The target was the head decoration protein from Pseudoalteromonas.

Target sequence: MEQLIHEQLTAGDRPLTQNTGTFETSQTLPKLTPLGRVTATGNLKKWEPAANDGTQFAKFLTVGTVDTATGAKAAPYYDGGHFNTDLINWPAGATDAQKLGAFDGTPIAIGKVLE

Starting binder sequence: SPSTIPIQINIFKDDDGKDPDTYEVIITPNTKPNKTPTTVDPDVKKKLTPEIIKKIVEKTKEELKRQGIPAEGKTFEELQNVPIPANQVFIFKI

Here is the predicted structure of the unmutated complex.
Amino acid sequence: MEQLIHEQLTAGDRPLTQNTGTFETSQTLPKLTPLGRVTATGNLKKWEPAANDGTQFAKFLTVGTVDTATGAKAAPYYDGGHFNTDLINWPAGATDAQKLGAFDGTPIAIGKVLE
Amino acid sequence: SPSTIPIQINIFKDDDGKDPDTYEVIITPNTKPNKTPTTVDPDVKKKLTPEIIKKIVEKTKEELKRQGIPAEGKTFEELQNVPIPANQVFIFKI
Repeated sequence: MEQLIHEQLTAGDRPLTQNTGTFETSQTLPKLTPLGRVTATGNLKKWEPAANDGTQFAKFLTVGTVDTATGAKAAPYYDGGHFNTDLINWPAGATDAQKLGAFDGTPIAIGKVLE
Repeated sequence: SPSTIPIQINIFKDDDGKDPDTYEVIITPNTKPNKTPTTVDPDVKKKLTPEIIKKIVEKTKEELKRQGIPAEGKTFEELQNVPIPANQVFIFKI
């Protein structure tokens, strides 16, 4: 018996693109977590709309789980594609308006999978 | 229609944390300029035995077959040349 429902991560035809970067320490990030880049270091952190270090701008999504509790590590991230917004691990407290506009101006688009 | 790109196999810790010997495998289009078609979480790397890699290959072929993409008889290295649509991702646990 298959309990798995195969959910489509993507919501359109845009090619998925990815890169590898250094994730700052002290993070536990599930897959498809929005990310910003720290301006001073170029390292990756969870998107935080109220930040002032560059990570207030959502730019990327995690590919899979990234756990840096014991130290910074390199991990892949998506930097382009069209993703199903329902599968994105949005930060707690993000408003619908913040989610809608989060990736504006980036190679990432969000949307819903039509049924 | 989306173009096709060879696969990249990405190996992570299981995100639900309930079984320490379970890994999440995420197959993406390999869009990197280099020829390194596999990424592995450093915390998982020591645990990847030949038996686990063989199981990953078998599950990758099984998932590709479910999607209508033939990969029968391919080795781990040969899977690097299997094209998938550039807008698709496949996920399984092992």

All structures and binding effects described here were predicted by computation, and none was measured.

The first variant put serine in place of the binder's Asn10 and aspartate in place of its Ala86. It ranked about level with the starting design, which remained the incumbent. Asn10, on the first strand, had only grazed target Gln18 and Pro76. At loop position 86, aspartate kept alanine's packing against target Pro15 and its hydrogen bond to target Leu16. That bond joined two backbones, which may explain the tolerance for a different side chain.

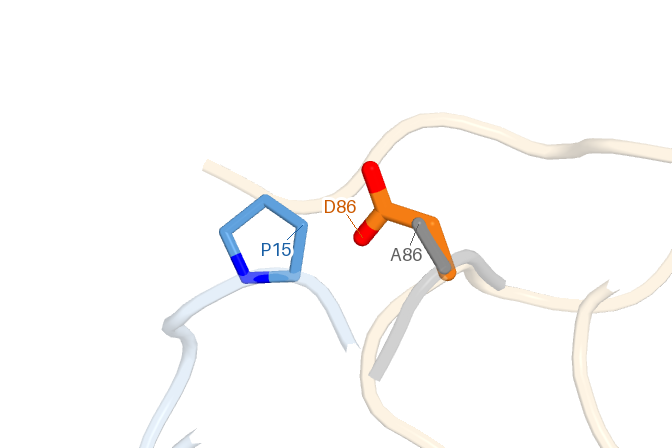
Aspartate in place of Ala86 beside target Pro15, with the old side chain gray, the new one orange and target residues blue. Throughout, dashed lines are the polar contacts of just the one model drawn; the text counts only contacts that most of the models share.

Phenylalanine in place of Arg66, together with isoleucine in place of Val89, left predicted binding essentially unchanged, and neither was kept. Phe66, on the binder's helix, rested against target His6, which arginine had only brushed. Ile89 retained valine's loop contacts with target Leu9 and Leu16 and also reached Thr10 and Tyr78. The extra packing brought no evident benefit.

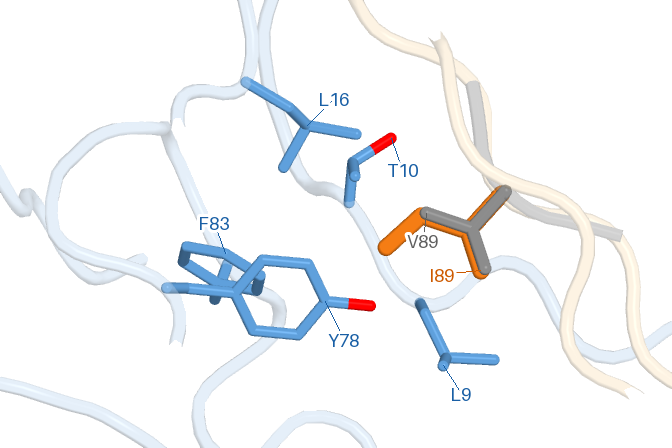
Isoleucine in place of Val89, with target Leu9, Thr10, Leu16, Tyr78 and Phe83.

Valine in place of Thr39 was predicted to improve binding, and this variant became the incumbent. Threonine, on the third strand, had scarcely reached target Pro76, whereas valine packed against it. The two side chains are similar in shape, so exchanging a hydroxyl for a methyl probably gave the nonpolar proline ring a more suitable neighbor.

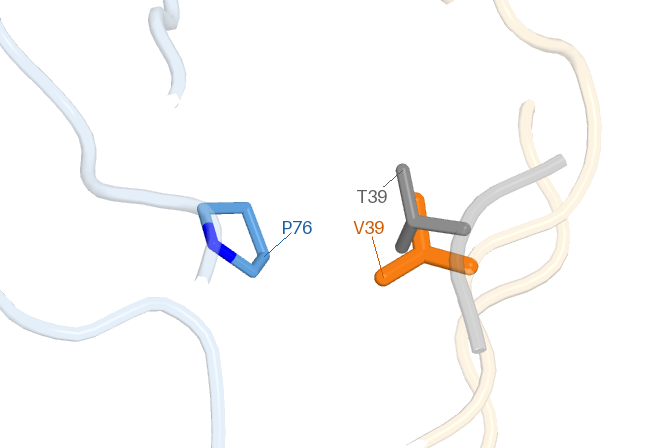
Valine in place of Thr39, beside target Pro76.

The next variant carried glutamine in place of Glu24, leucine in place of Pro33 and phenylalanine in place of Gln88. It ranked far worse than the incumbent and was dropped. Glu24, on the second strand, had packed against target Lys31 and formed a salt bridge with it. In the binder's loops, Pro33 had lain against target Asn19 and Gln88 had skimmed target Leu16. The variant could not be placed reliably on the target, so its new contacts were unknown. Losing the charge at 24 was a plausible cause, though no edit was isolated.

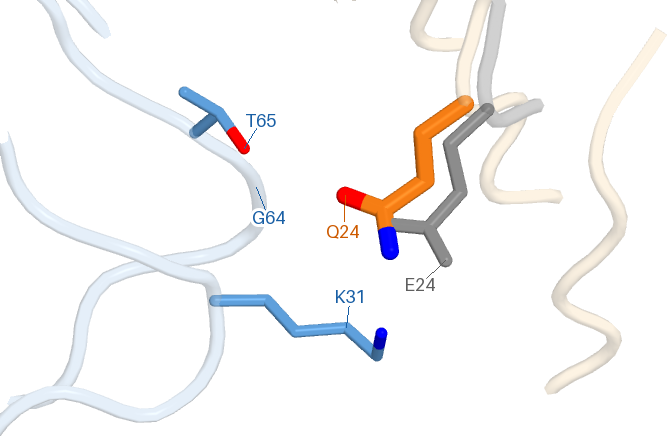
Glutamine in place of Glu24, overlaid on the earlier design's pose, with target Lys31, Gly64 and Thr65.

With isoleucine in place of Gln8 and aspartate in place of Glu58, the design was comparable by the score, and the incumbent stood. Position 8, on the first strand, gave up its hydrogen bond to target Gln18, but binder Asn10 formed one, perhaps compensating. Helix position 58 had no stable contact either way. Elsewhere, binder Lys32 gained a salt bridge to target Asp79, while binder Asp15 lost one to target Lys31.

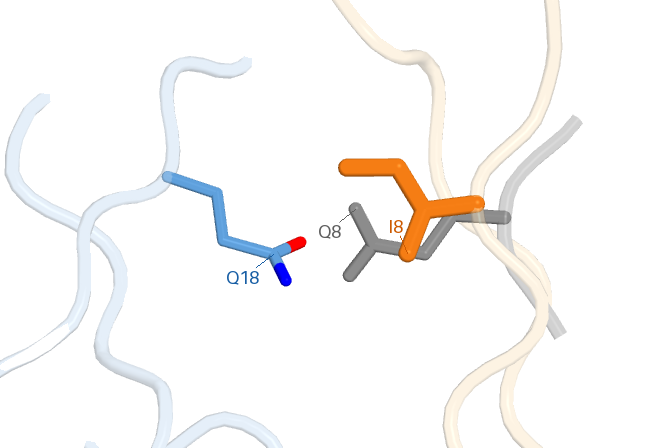
Isoleucine in place of Gln8, next to target Gln18.

Aspartate in place of Lys46 was expected to reduce affinity and was discarded. Neither residue at this loop position touched the target consistently, although binder Pro33 lost its packing on target Asn19. The charge reversal may have acted indirectly, but the contacts did not establish how.

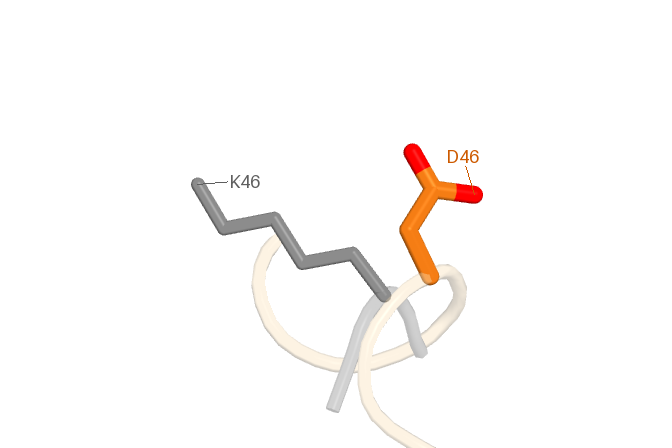
Aspartate in place of Lys46, with no target residue near enough to be drawn.

A variant with proline in place of Asp15 and leucine in place of Lys59 was inferior by the score, so the incumbent stayed. Loop position 15 traded its salt bridge with target Lys31 for packing on Thr65. On the helix, Leu59 met target Glu2, where lysine had made no lasting contact. Binder Lys13 also lost its salt bridge to target Asp67, and binder Val89 its packing on target Leu16. Proline may have reshaped the loop, but either edit could have been responsible.

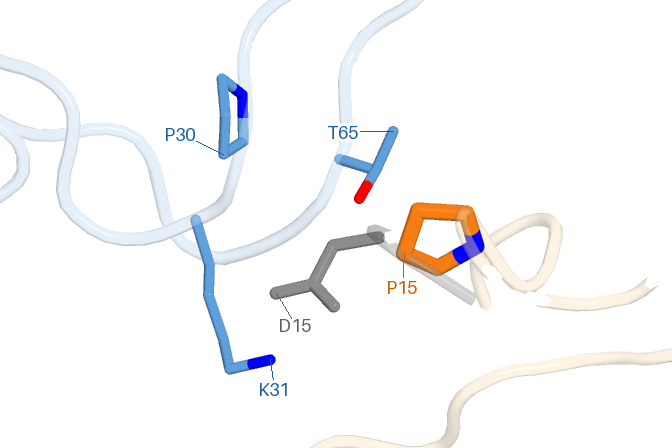
Proline in place of Asp15, with target Pro30, Lys31 and Thr65.

Isoleucine in place of Gln8 returned, now with glutamine in place of Lys35 and proline in place of Thr36. This combination was predicted to stabilize the complex, and all three edits entered the incumbent. Ile8 packed against target Gln18 while binder Asn10 took over the hydrogen bonding. At the two loop positions, both previously out of steady contact, Gln35 grazed target Gln18 and Asn19 and Pro36 stayed clear. Binder Lys32 gained packing on target Thr17 and a hydrogen bond to the backbone of Gln18, as binder Pro29 and Thr31 lost their bonds to that residue. Since Ile8 had brought no gain alongside Asp58, the loop edits may have contributed, perhaps by stiffening the chain.

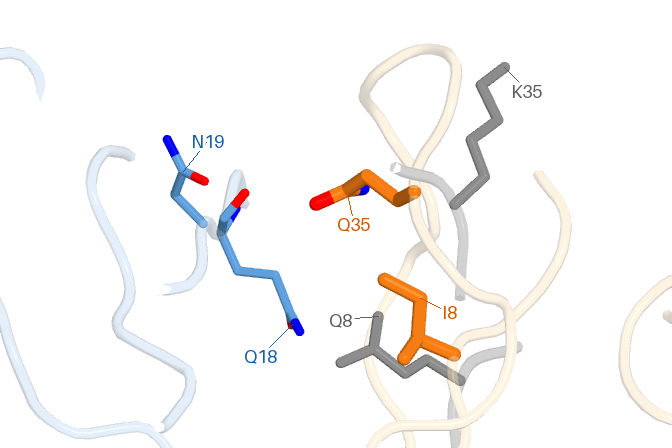
Isoleucine in place of Gln8 and glutamine in place of Lys35, with target Gln18 and Asn19.

Leucine in place of Ile8, proline in place of Lys13 and isoleucine in place of Lys61 together ranked about the same as the incumbent and were not carried forward. Leucine packed on target Gln18 as isoleucine had, and helix position 61 remained out of contact. Pro13, on the first strand, only brushed target Thr65 and lacked lysine's salt bridge to target Asp67, suggesting that this bridge was dispensable.

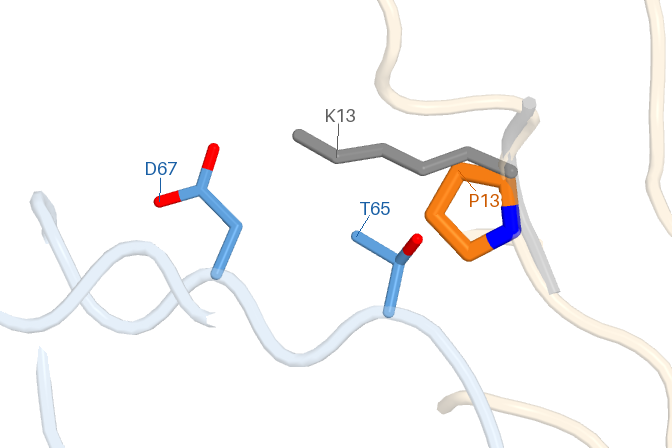
Proline in place of Lys13, near target Thr65 and Asp67.

On its own, leucine in place of Lys59 was predicted to impair binding and was rejected. In the current incumbent, this helix lysine lay against target Glu2 and formed a salt bridge with it, while leucine held no steady contact. The lost charge pair probably mattered here, although it could not explain the earlier Leu59 variant, whose parent lacked that bridge.

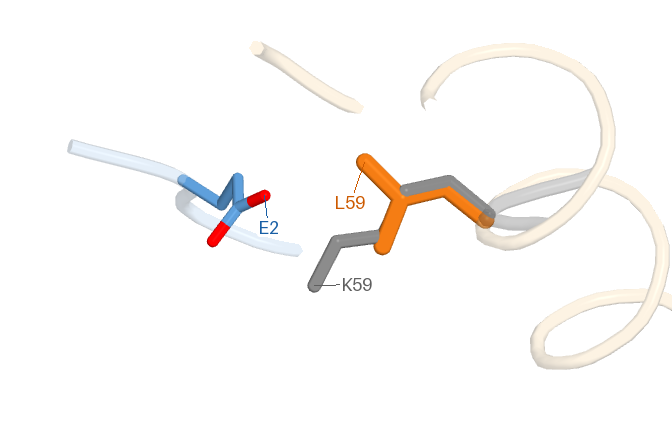
Leucine in place of Lys59, with target Glu2.

Another variant combined valine in place of Ile26, aspartate in place of Asn87 and leucine in place of Phe92. It ranked worse, leaving the incumbent unchanged. Val26 preserved the second strand's contact with target Val63. On the fourth strand, Leu92 packed on target Leu4, where phenylalanine had skimmed Gln3 and Ile5. Loop residue Asp87 kept its contacts with target Thr10 and Asp13 but lost the hydrogen bond to the backbone of Gly12. Aspartate lacks asparagine's amide donor and put a negative charge beside target Asp13, making it a reasonable but unproven suspect.

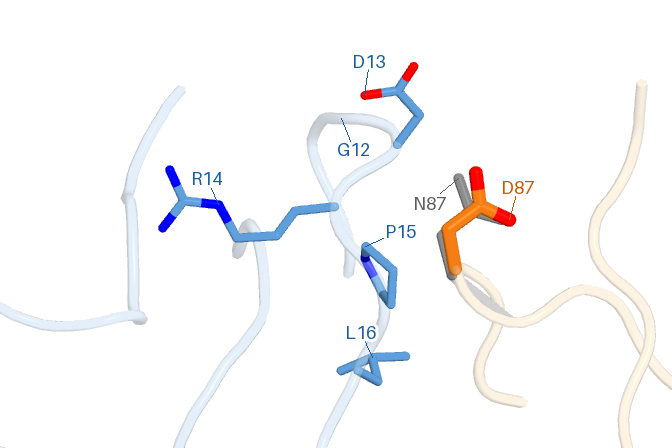
Aspartate in place of Asn87, with target Gly12, Asp13, Arg14, Pro15 and Leu16.

Pairing leucine in place of Lys59 with isoleucine in place of Lys61 was predicted to destabilize the complex, and the incumbent held. Leu59 kept the packing against target Glu2 but could not form the salt bridge, and position 61 again made no stable contact. Binder Lys55 and Ile94 also settled against Glu2, so packing alone apparently did not make up for the lysine.

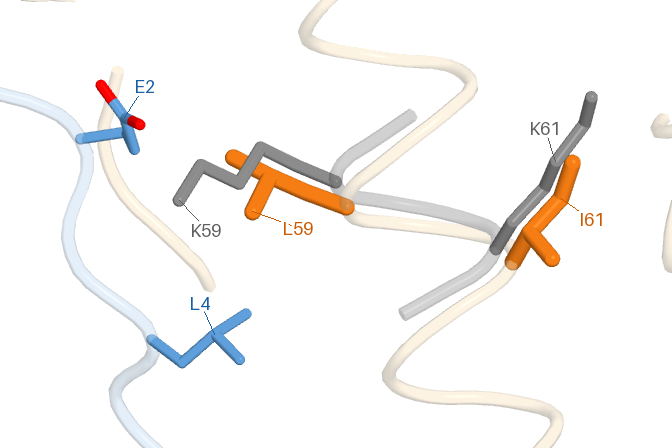
Leucine in place of Lys59 and isoleucine in place of Lys61, with target Glu2 and Leu4.

Methionine in place of Val39, isoleucine in place of Lys55 and serine in place of Phe92 gave a variant that was inferior by the score and was set aside. Met39 retained contact with target Pro76 and extended to Thr20. Helix position 55 had no steady contact before or after, and Ser92, like phenylalanine, only grazed target Ile5. These contacts did not explain the decline. Both variants that replaced Phe92 ranked worse, so its ring may have supported the binder's fold, but neither tested it alone.

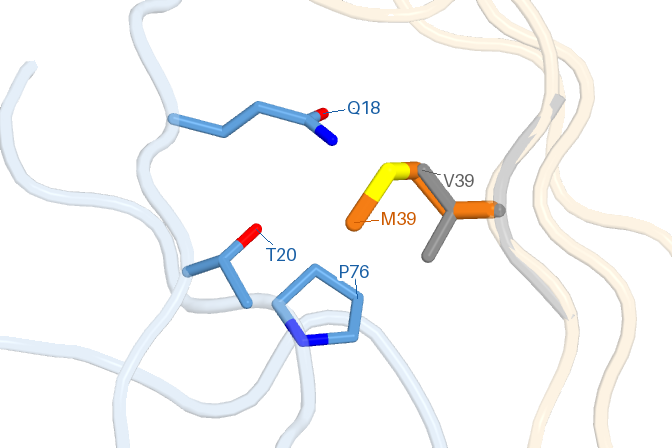
Methionine in place of Val39, with target Gln18, Thr20 and Pro76.

Tyrosine in place of Ser3, with lysine in place of Pro37, was expected to enhance affinity, and both edits joined the incumbent. Neither original loop residue had engaged the target steadily, nor did Lys37, but Tyr3 packed on target Pro15. Aromatic rings often sit favorably against proline, so tyrosine seemed the likelier contributor, although the two edits were not separated.

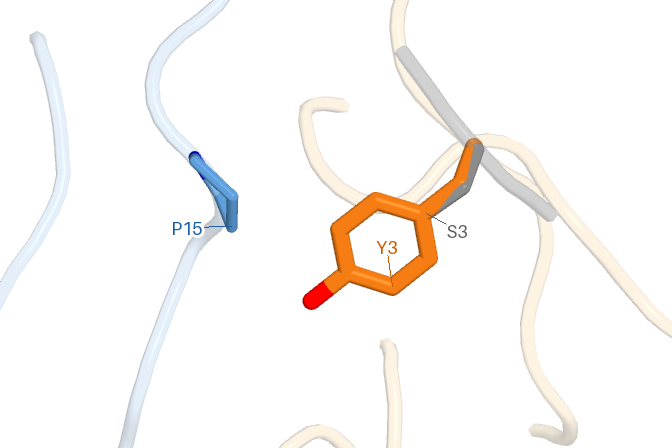
Tyrosine in place of Ser3, beside target Pro15.

Lysine in place of Tyr3 and serine in place of Thr28 were together predicted to impair binding severely, and neither was retained. Lys3 lost the contact with target Pro15. Ser28, on the second strand, still hydrogen-bonded to target Gln18 but, lacking threonine's methyl group, no longer packed on Tyr78. Either loss of nonpolar contact, or both, could have caused the drop.

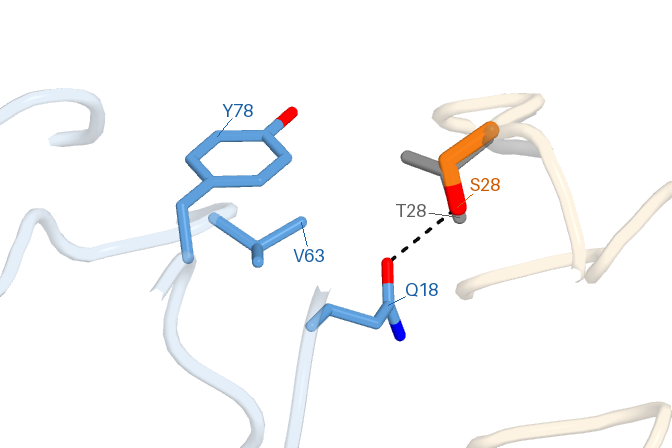
Serine in place of Thr28, with target Gln18, Val63 and Tyr78.

A variant with tyrosine in place of Glu24 and serine in place of Asp43 ranked far worse and did not displace the incumbent. Tyr24 packed on target Gly64 and hydrogen-bonded to Thr65, but the salt bridge to Lys31 was gone. Loop residue Ser43 likewise lost aspartate's bridge to target Lys73. Binder Ile8, Lys13 and Thr31 also lost contacts. Both variants that removed Glu24 fell steeply, which suggested that its charge mattered, though each carried other edits.

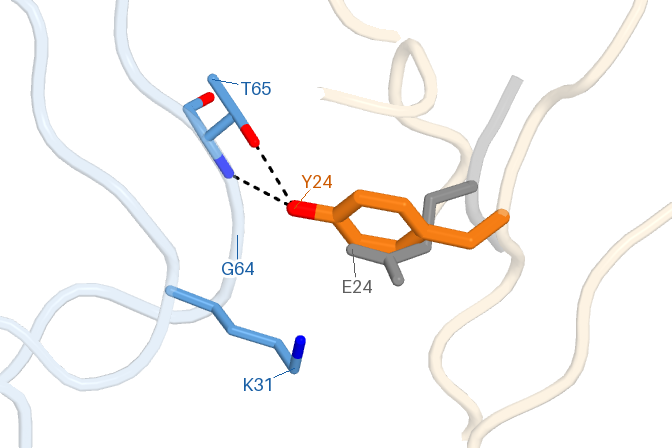
Tyrosine in place of Glu24, with target Lys31, Gly64 and Thr65.

The best design overall carried Tyr3, Ile8, Gln35, Pro36, Lys37 and Val39. It ranked far better than the start, and its interface was predicted with confidence.

Final binder sequence: SPYTIPIIINIFKDDDGKDPDTYEVIITPNTKPNQPKTVVDPDVKKKLTPEIIKKIVEKTKEELKRQGIPAEGKTFEELQNVPIPANQVFIFKI

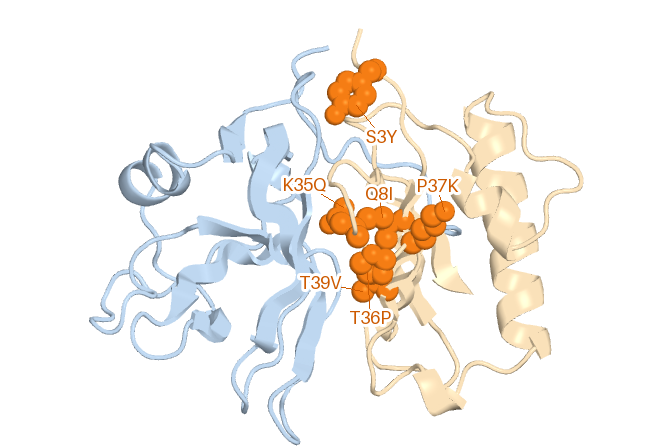
The whole final complex, with the target pale blue, the binder pale orange and side chains that differ from the start as orange spheres.

The predictions favored nonpolar contact with two target prolines: valine at binder position 39 against Pro76, the only gain traced to a single edit, and probably tyrosine at 3 against Pro15. Around target Gln18, they favored threonine at 28, which also reached target Tyr78, and accepted isoleucine or leucine at 8 with Asn10 supplying a hydrogen bond. Binder Phe12, Ile26, Pro29, Val89 and Ile91 provided further packing across target Leu9, Leu16, Val63 and Pro76, while Ala86 and Asn87 hydrogen-bonded to the target loop between Thr10 and Leu16.

The preferred designs also kept complementary charges, with binder Glu24 facing target Lys31, binder Asp41 and Asp43 facing target Lys73, and binder Lys32 facing target Asp79. The clearest edits to avoid were aspartate at 46 and leucine at 59, each unfavorable alone. With less certainty, the predictions disfavored removing the acids at 24 and 43, the aromatic rings at 3 and 92, the methyl at 28 or the amide at 87, and added contacts alone did not reliably earn a better rank.